Engineer: The target is a glyoxalase/bleomycin resistance protein/dioxygenase from Chloroflexus.

Target sequence: MDEHPYAAAITFIPVTDLQASARCYADALGLPLVLDQGGIHIYRVARGGYLGLCQRTEPAIADDRLILTIVSSEVDAIYERLVAAGIATDGPPRENPRYRIYHFFARDPDGYRLEVQRFLHPFDEG

Starting minibinder sequence: EKEEIVFVDLPKEPNGEPSEDDMVQAGLALLFETGDEEAFVKAVGMEPNDDDTVTVAFKVTTRN

Folding the sequences together gives this model.
Amino acid sequence: MDEHPYAAAITFIPVTDLQASARCYADALGLPLVLDQGGIHIYRVARGGYLGLCQRTEPAIADDRLILTIVSSEVDAIYERLVAAGIATDGPPRENPRYRIYHFFARDPDGYRLEVQRFLHPFDEG
Amino acid sequence: EKEEIVFVDLPKEPNGEPSEDDMVQAGLALLFETGDEEAFVKAVGMEPNDDDTVTVAFKVTTRN
């Protein structure tokens, strides 16, 4: 029996164009598509973590107060693929010594904030 | 790799198709029932029934 009662978390966001979103999430980030039903695509971000993209006819309006953070060891490679795909970034990956991470920010085609990061050291436990 | 077609009856909306929510929930249920992190589910067909339902065919692909 799992010691954690929740099997999964799914975040749904409205998007303008699923094919444009796929350049970011499928092609550059390499997330596997796990559900396709025409107007909705669901990607697996991590074990038990999913992102659902709901195509809408109205323009999506991303909220800058929300960040979609993905933790990966492959920060540099993901950065290069996002740039090659024409996805806007805030520059090359860099350390943030306050949080002991190596990361960068990007904006998906609808303007949603993405963060790709890895941890440099074990968390401070005490 | 294994492929399987699973049929699910869903309520019919006025446009003759299931609602988006019902399609998503059916697909997710099938996906999670596989227990396979590399699984893929895609709606590949639908057929309206004589009642107020539609039979939807989902292709379920598993790799483990």
């Amino acid at each position: 029996m799992d010691e954690h009662p929740y099997a999964a978390a799914i975040t749904f966001i409205p998007v303008t164009d699923l094919q444009a979103s796929a350049r970011c999430y499928a092609d550059a980030l390499g997330l596997p598509l796990v559900l396709d039903q025409g107007g909705i695509h669901i990607y697996r971000v991590a074990r038990g973590g999913y992102l659902g993209l709901c195509q809408r006819t109205e323009p999506a309006i991303a909220d800058d107060r929300l960040i979609l953070t993905i933790v990966s060891s492959e920060v540099d490679a993901i950065y290069e693929r996002l740039v090659a795909a024409g996805i806007a970034t805030d520059g090359p990956p860099r350390e943030n010594p306050r949080y002991r991470i190596y990361h960068f920010f990007a904006r998906d085609p609808d303007g949603y904030r993405l963060e790709v990061q890895r941890f440099l050291h074990p968390f401070d436990e005490g | 790799e294994k492929e399987e077609i699973v049929f699910v009856d869903l309520p019919k909306e006025p446009n003759g198709e299931p609602s988006e929510d019902d399609m998503v929930q059916a697909g997710l249920a099938l996906l999670f029932e596989t227990g396979d992190e590399e699984a893929f589910v895609k709606a590949v067909g639908m057929e309206p029934n004589d009642d107020d339902t539609v039979t939807v065919a989902f292709k379920v692909t598993t790799r483990n």

Analyst: All structures and outcomes discussed here are a structural model's predictions, plausible but not verified by measurement.

Engineer: What happens with methionine in place of Glu37 and serine in place of Ala43 on the binder?

Analyst: Predicted binding is essentially unchanged, so the starting design remains the current lead. Loop position 37 loses its salt bridge to the target's Arg47 but still rests against it. Both positions keep their backbone hydrogen bonds, to target Arg44 and Asp36 respectively, which may explain the tolerance.

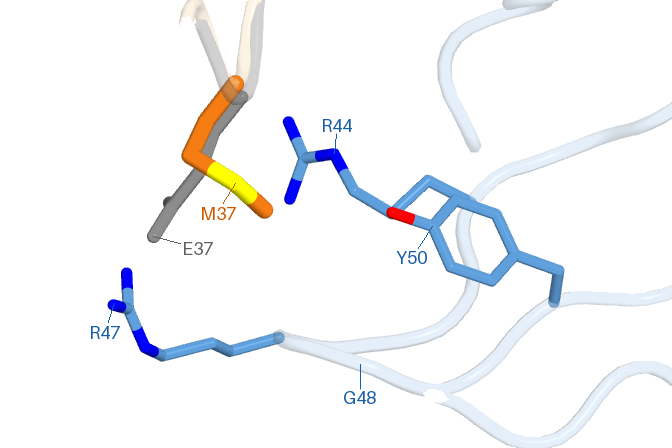
Methionine in place of Glu37, with the old side chain gray, the new one orange, and target residues including Arg44 and Arg47 blue. These views use one predicted model apiece and draw its polar contacts as dashes; the description keeps to bonds found in a majority of the models.

Engineer: How about tyrosine in place of Phe7, phenylalanine in place of Asp21 and glutamate in place of Phe40?

Analyst: Predicted binding is weaker. Phe40, on the binder's second strand, lies across target Leu33, Val34, Leu35 and Asp36, whereas glutamate reaches only Val34. A charged group probably suits this largely hydrophobic stretch poorly. Positions 7 and 21 make no lasting contact before or after.

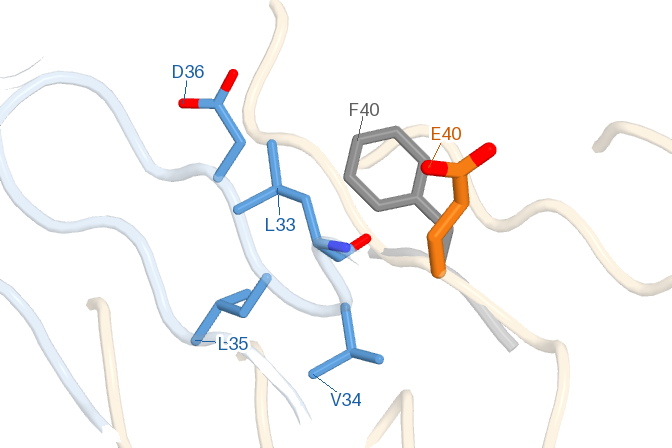
Glutamate in place of Phe40, beside target Leu33, Val34, Leu35 and Asp36.

Engineer: And tyrosine in place of Gly27, arginine in place of Phe32 and serine in place of Val41?

Analyst: That is expected to hurt badly, and the variant has no reliable placement on the target. In the current lead's helix, Gly27 grazes target Leu35, while Phe32 meets target Ala8, Ile10 and Tyr50. Crowding at 27 or charge at 32 could be responsible, though the strand mutation at 41 may contribute.

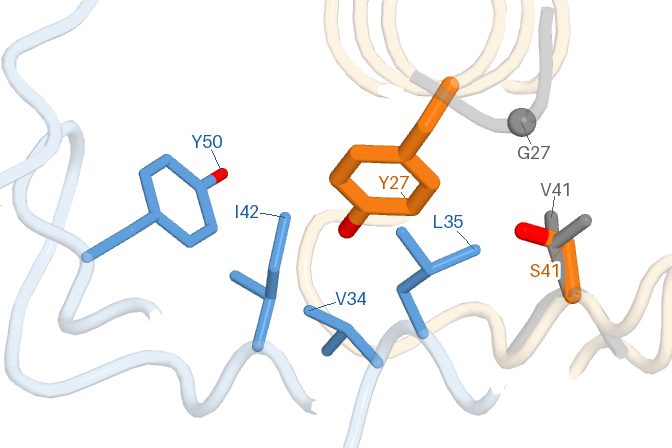
Serine in place of Val41 and tyrosine in place of Gly27, with target Val34, Leu35, Ile42 and Tyr50.

Engineer: What about aspartate in place of Glu20, alanine in place of Glu33 and serine in place of Phe40?

Analyst: Predicted binding is greatly reduced. Of the target residues under Phe40, serine retains only Val34, again suggesting that the ring matters. Binder Asp20 still touches target Ile40 but lacks the salt bridge to Arg56, and binder Lys42 loses its bridge to target Asp36. Position 33 has no consistent contact either way.

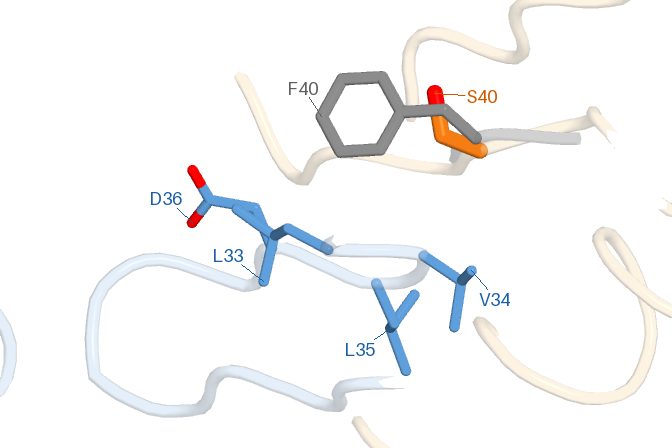
Serine in place of Phe40, alongside target Leu33 through Asp36.

Engineer: Suppose the binder has tyrosine in place of both Glu20 and Phe40?

Analyst: Predicted binding is much weaker, with no trustworthy bound arrangement. Tyrosine at 20 removes the charge that pairs with target Arg56, and at 40 it adds a hydroxyl beside a mostly nonpolar patch. Either could be costly, but their effects can't be separated.

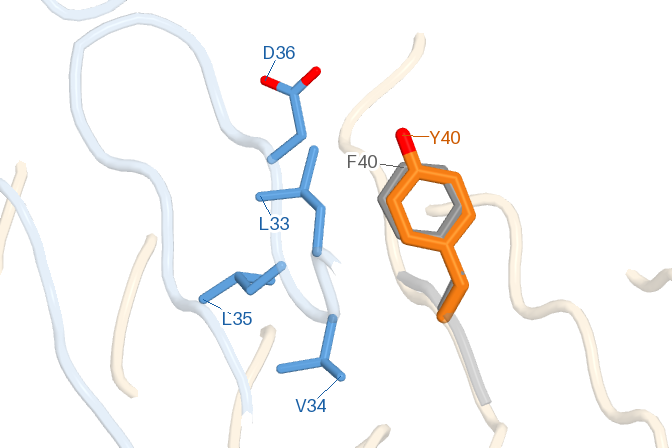
Tyrosine in place of Phe40, with target Leu33, Val34, Leu35 and Asp36.

Engineer: What comes of arginine in place of Met23 and glutamine in place of Ala43?

Analyst: Predicted binding is improved, and this variant becomes the current lead. Met23 on the helix simply leans against target Gln37, whereas arginine hydrogen-bonds to it. On the strand, Gln43 keeps the backbone bond to target Asp36 and also reaches Gln37. Long polar side chains seem to suit that amide, although neither mutation earns the credit alone. Binder Val41 also gains contact with target Leu35.

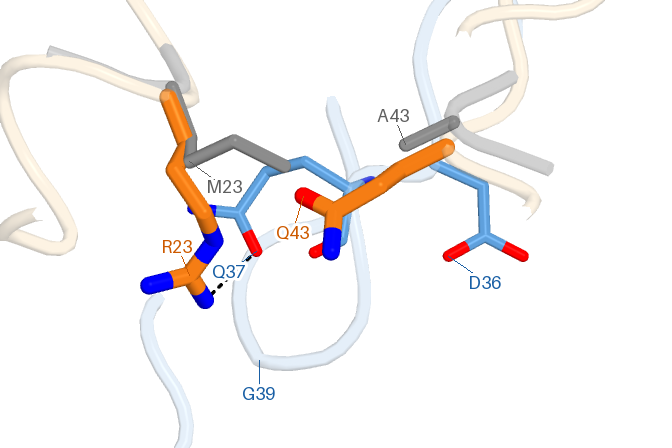
Glutamine in place of Ala43 and arginine in place of Met23, near target Asp36, Gln37 and Gly39.

Engineer: From there, how about glutamine in place of Arg23, methionine in place of Leu31 and leucine in place of Phe32?

Analyst: These are expected to hurt considerably. Gln23 still hydrogen-bonds to target Gln37, and Met31 touches target Tyr50 as well as Val34. But where Phe32 sits against target Ala8 and Tyr50, leucine only skims Tyr50. Binder Glu20, Val24 and Phe40 lose contacts too, so removing the ring may loosen the wider fit.

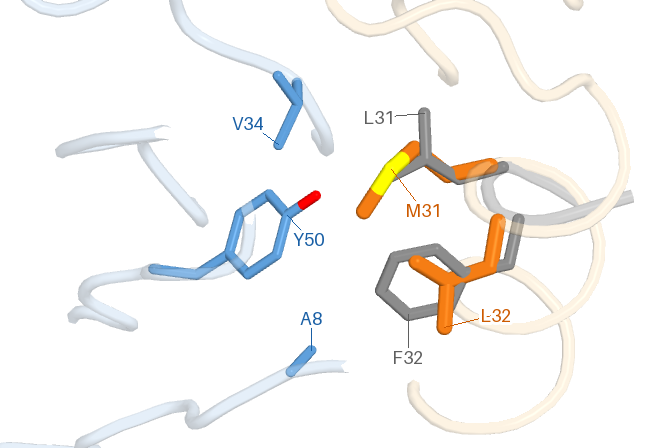
Methionine in place of Leu31 and leucine in place of Phe32, with target Ala8, Val34 and Tyr50.

Engineer: And asparagine in place of Glu20, valine in place of Arg23 and lysine in place of Glu37?

Analyst: Predicted binding is sharply reduced. The salt bridges to target Arg56 and Arg47 disappear, and valine cannot supply arginine's hydrogen bond to target Gln37, though Asn20 makes one. Lysine also puts a positive charge in a loop facing target arginines, which plausibly adds to the cost.

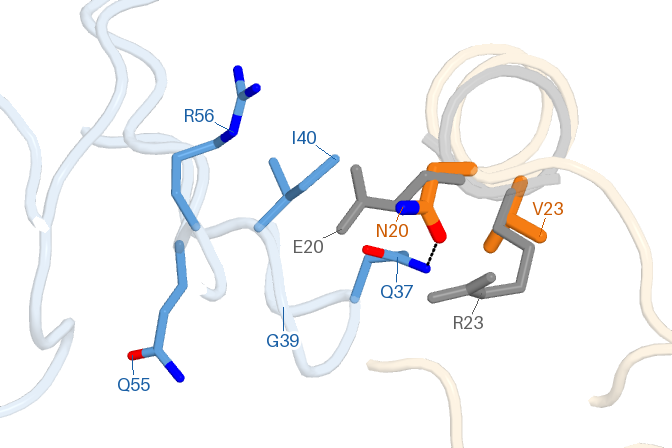
Asparagine in place of Glu20 and valine in place of Arg23, near target Gln37, Ile40 and Arg56.

Engineer: What about leucine in place of Arg23, methionine in place of Leu31 and isoleucine in place of Val41?

Analyst: This variant has weaker predicted binding. Ile41 preserves valine's contacts, and Met31 again reaches target Tyr50. Leu23, however, loses the hydrogen bond to target Gln37 and hardly meets it, while binder Glu20, Val24 and Leu28 shed contacts. A less well anchored helix is a likely explanation.

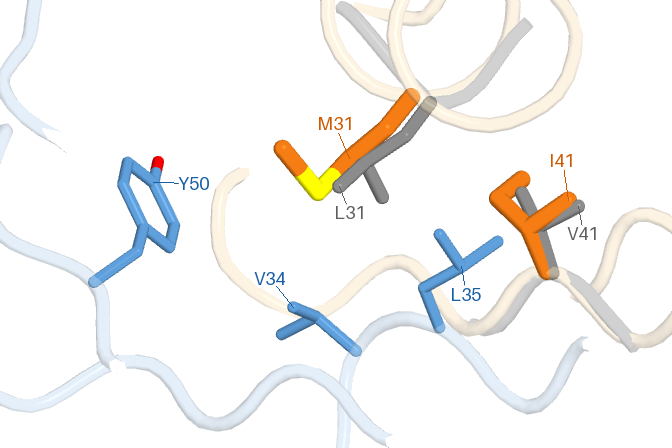
Isoleucine in place of Val41 and methionine in place of Leu31, beside target Val34, Leu35 and Tyr50.

Engineer: How does tyrosine in place of both Gly27 and Glu37 fare, with tryptophan in place of Val41?

Analyst: Predicted binding is far weaker, and how the variant sits is uncertain. In the current lead, Gly27 and Val41 both lie by target Leu35, and Val41's backbone pairs with target Val34 and Asp36. Large rings there might prevent the strands from meeting.

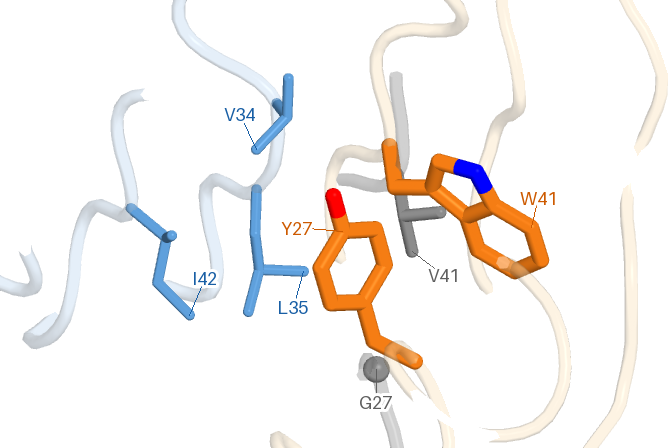
Tryptophan in place of Val41 and tyrosine in place of Gly27, with target Val34, Leu35 and Ile42.

Engineer: And aspartate in place of Glu20, tryptophan in place of Asp21 and alanine in place of Val24?

Analyst: Together they are expected to help, and all three carry into the current lead. Asp21 has no stable partner on the target, but tryptophan lies against its Phe12. That aromatic contact may outweigh the losses: Asp20 gives up the bridge to target Arg56 while keeping Gln37 and Ile40, Ala24 only brushes the residues valine rests on, and Leu28 leaves target Leu35. The individual contributions remain unresolved.

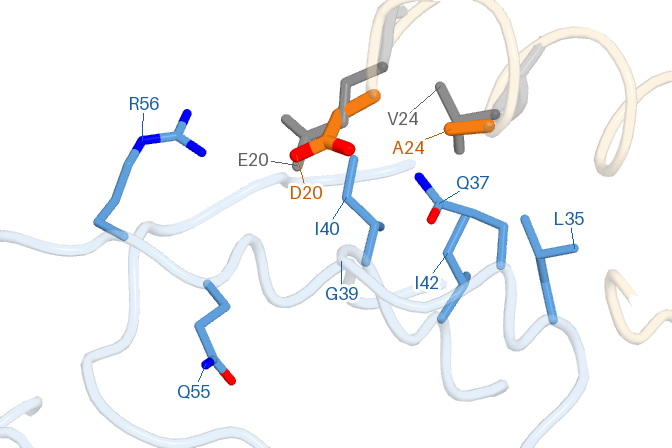
Aspartate in place of Glu20 and alanine in place of Val24, near target Leu35, Gln37, Ile40 and Arg56.

Engineer: What happens with arginine in place of Leu28 and glutamate in place of Lys42?

Analyst: Predicted binding is greatly reduced. Leu28 nestles against target Ile10 and Ile42, whereas arginine leaves them for Phe12. Glutamate turns the salt bridge with target Asp36 into a close encounter of negative charges. Lost hydrophobic contact and repulsion probably both contribute.

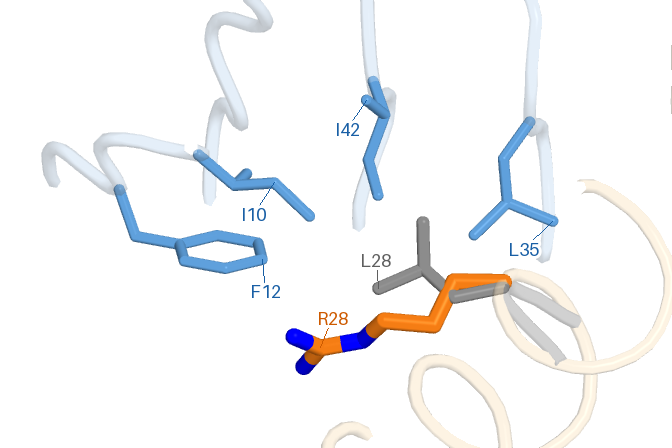
Arginine in place of Leu28, among target Ile10, Phe12, Leu35 and Ile42.

Engineer: How about proline in place of Gly27, isoleucine in place of Leu28 and tyrosine in place of Val41?

Analyst: That combination is expected to hurt severely, and no dependable complex emerges. Without contacts to compare, the reasons are tentative: proline tends to break helices, isoleucine branches closer to the backbone than leucine, and tyrosine adds bulk where the strands pair.

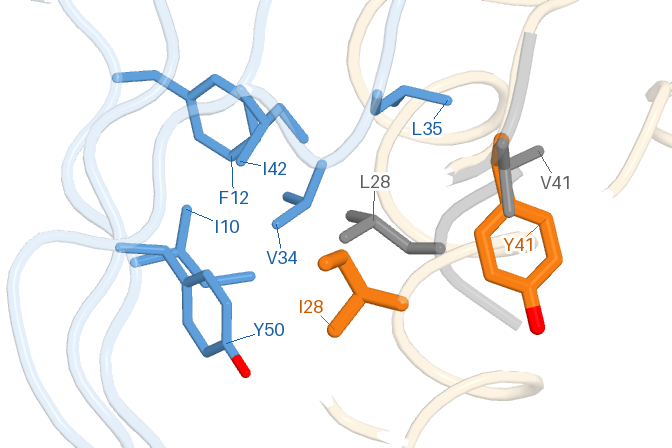
Isoleucine in place of Leu28 and tyrosine in place of Val41, with target Ile10, Val34, Leu35 and Ile42.

Engineer: And phenylalanine in place of Leu28, tryptophan in place of Phe32 and serine in place of Phe58?

Analyst: Predicted binding is much weaker, again without a convincing placement. Leu28 and Phe32 both meet target Ile10, so enlarging them may overfill that patch. Phe58, on the binder's third strand, scarcely reaches target Gln37, but replacing it might disturb the binder's own fold.

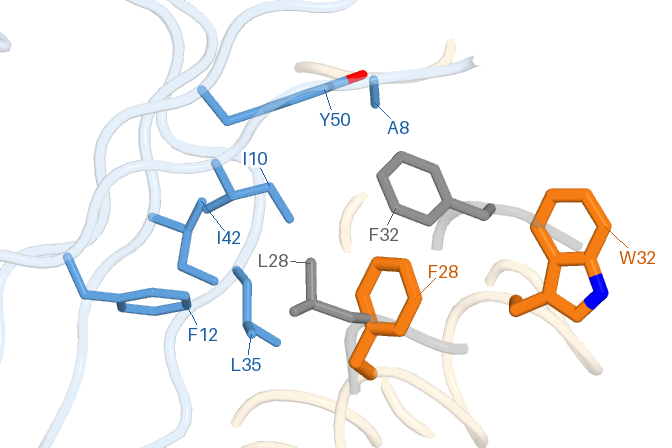
Phenylalanine in place of Leu28 and tryptophan in place of Phe32, overlaid on the current lead's pose by target Ile10, Ile42 and Tyr50.

Engineer: What about methionine in place of Trp21 and tryptophan in place of Val41?

Analyst: The pair is expected to hurt. Met21 only grazes target Phe12 and Ile40, consistent with the value of a broad ring there. Trp41 keeps the backbone pairing but loses valine's contact with target Leu35. New contacts from binder Ala24, Phe32 and Phe58 apparently don't compensate.

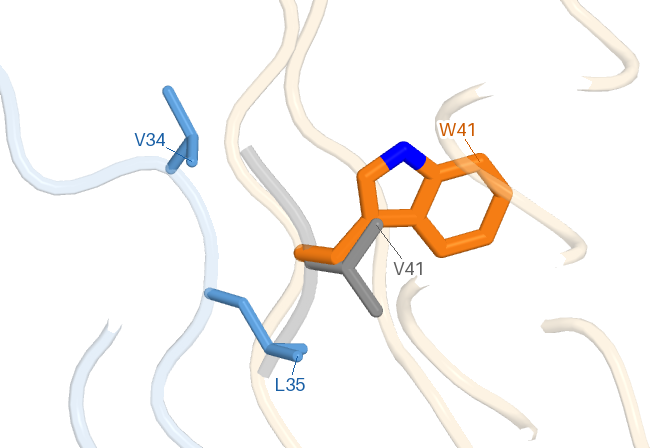
Tryptophan in place of Val41, beside target Val34 and Leu35.

Engineer: What do proline in place of Asp20 and methionine in place of Phe32 do?

Analyst: Predicted binding is reduced. Pro20 retains the backbone hydrogen bond with target Gln37 but loses Ile40, and Met32 retains target Tyr50 but loses Ile10. Thinner coverage of either isoleucine could explain the result.

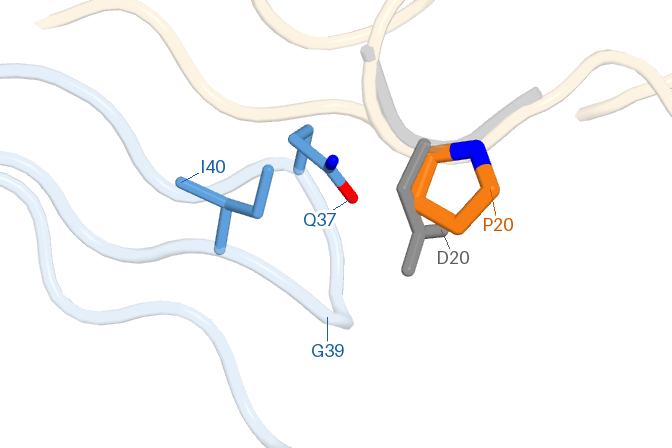
Proline in place of Asp20, near target Gln37, Gly39 and Ile40.

Engineer: Which design comes out best overall?

Analyst: The current lead, carrying Asp20, Trp21, Arg23, Ala24 and Gln43. Its predicted binding is much stronger than the starting design's, and its interface is modelled with confidence.

Its sequence: EKEEIVFVDLPKEPNGEPSDWDRAQAGLALLFETGDEEAFVKQVGMEPNDDDTVTVAFKVTTRN

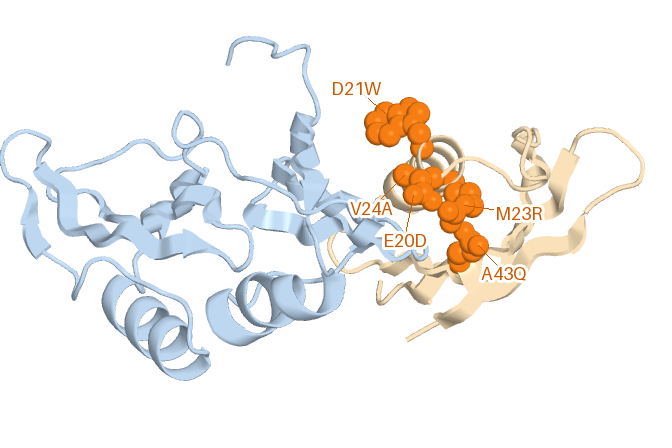
The whole complex, with the target pale blue, the binder pale orange and side chains that differ from the start as orange spheres.

Engineer: So what does this target want from a binder?

Analyst: The predictions favor a strand whose backbone, at positions 41 and 43, pairs with target Val34 and Asp36. Along it, they favor phenylalanine at 40, compact valine at 41 against target Leu35, and lysine at 42 opposite target Asp36.

On the helix, they favor hydrophobic coverage: Trp21 on target Phe12, Leu28 on target Ile10 and Ile42, Leu31 on target Val34, and Phe32 on target Ile10 and Tyr50. The binder's polar Asp20, Arg23 and Gln43 surround target Gln37. The salt bridges to target Arg47 and Arg56 each seem dispensable in some combinations.

Because the mutations come in groups, individual preferences are inferences. With that caution, the predictions argue against bulk or proline at 27, large rings at 41, positive charge at 28 or 32, negative charge at 42, nonpolar residues at 23, and replacing Phe32 or Phe40.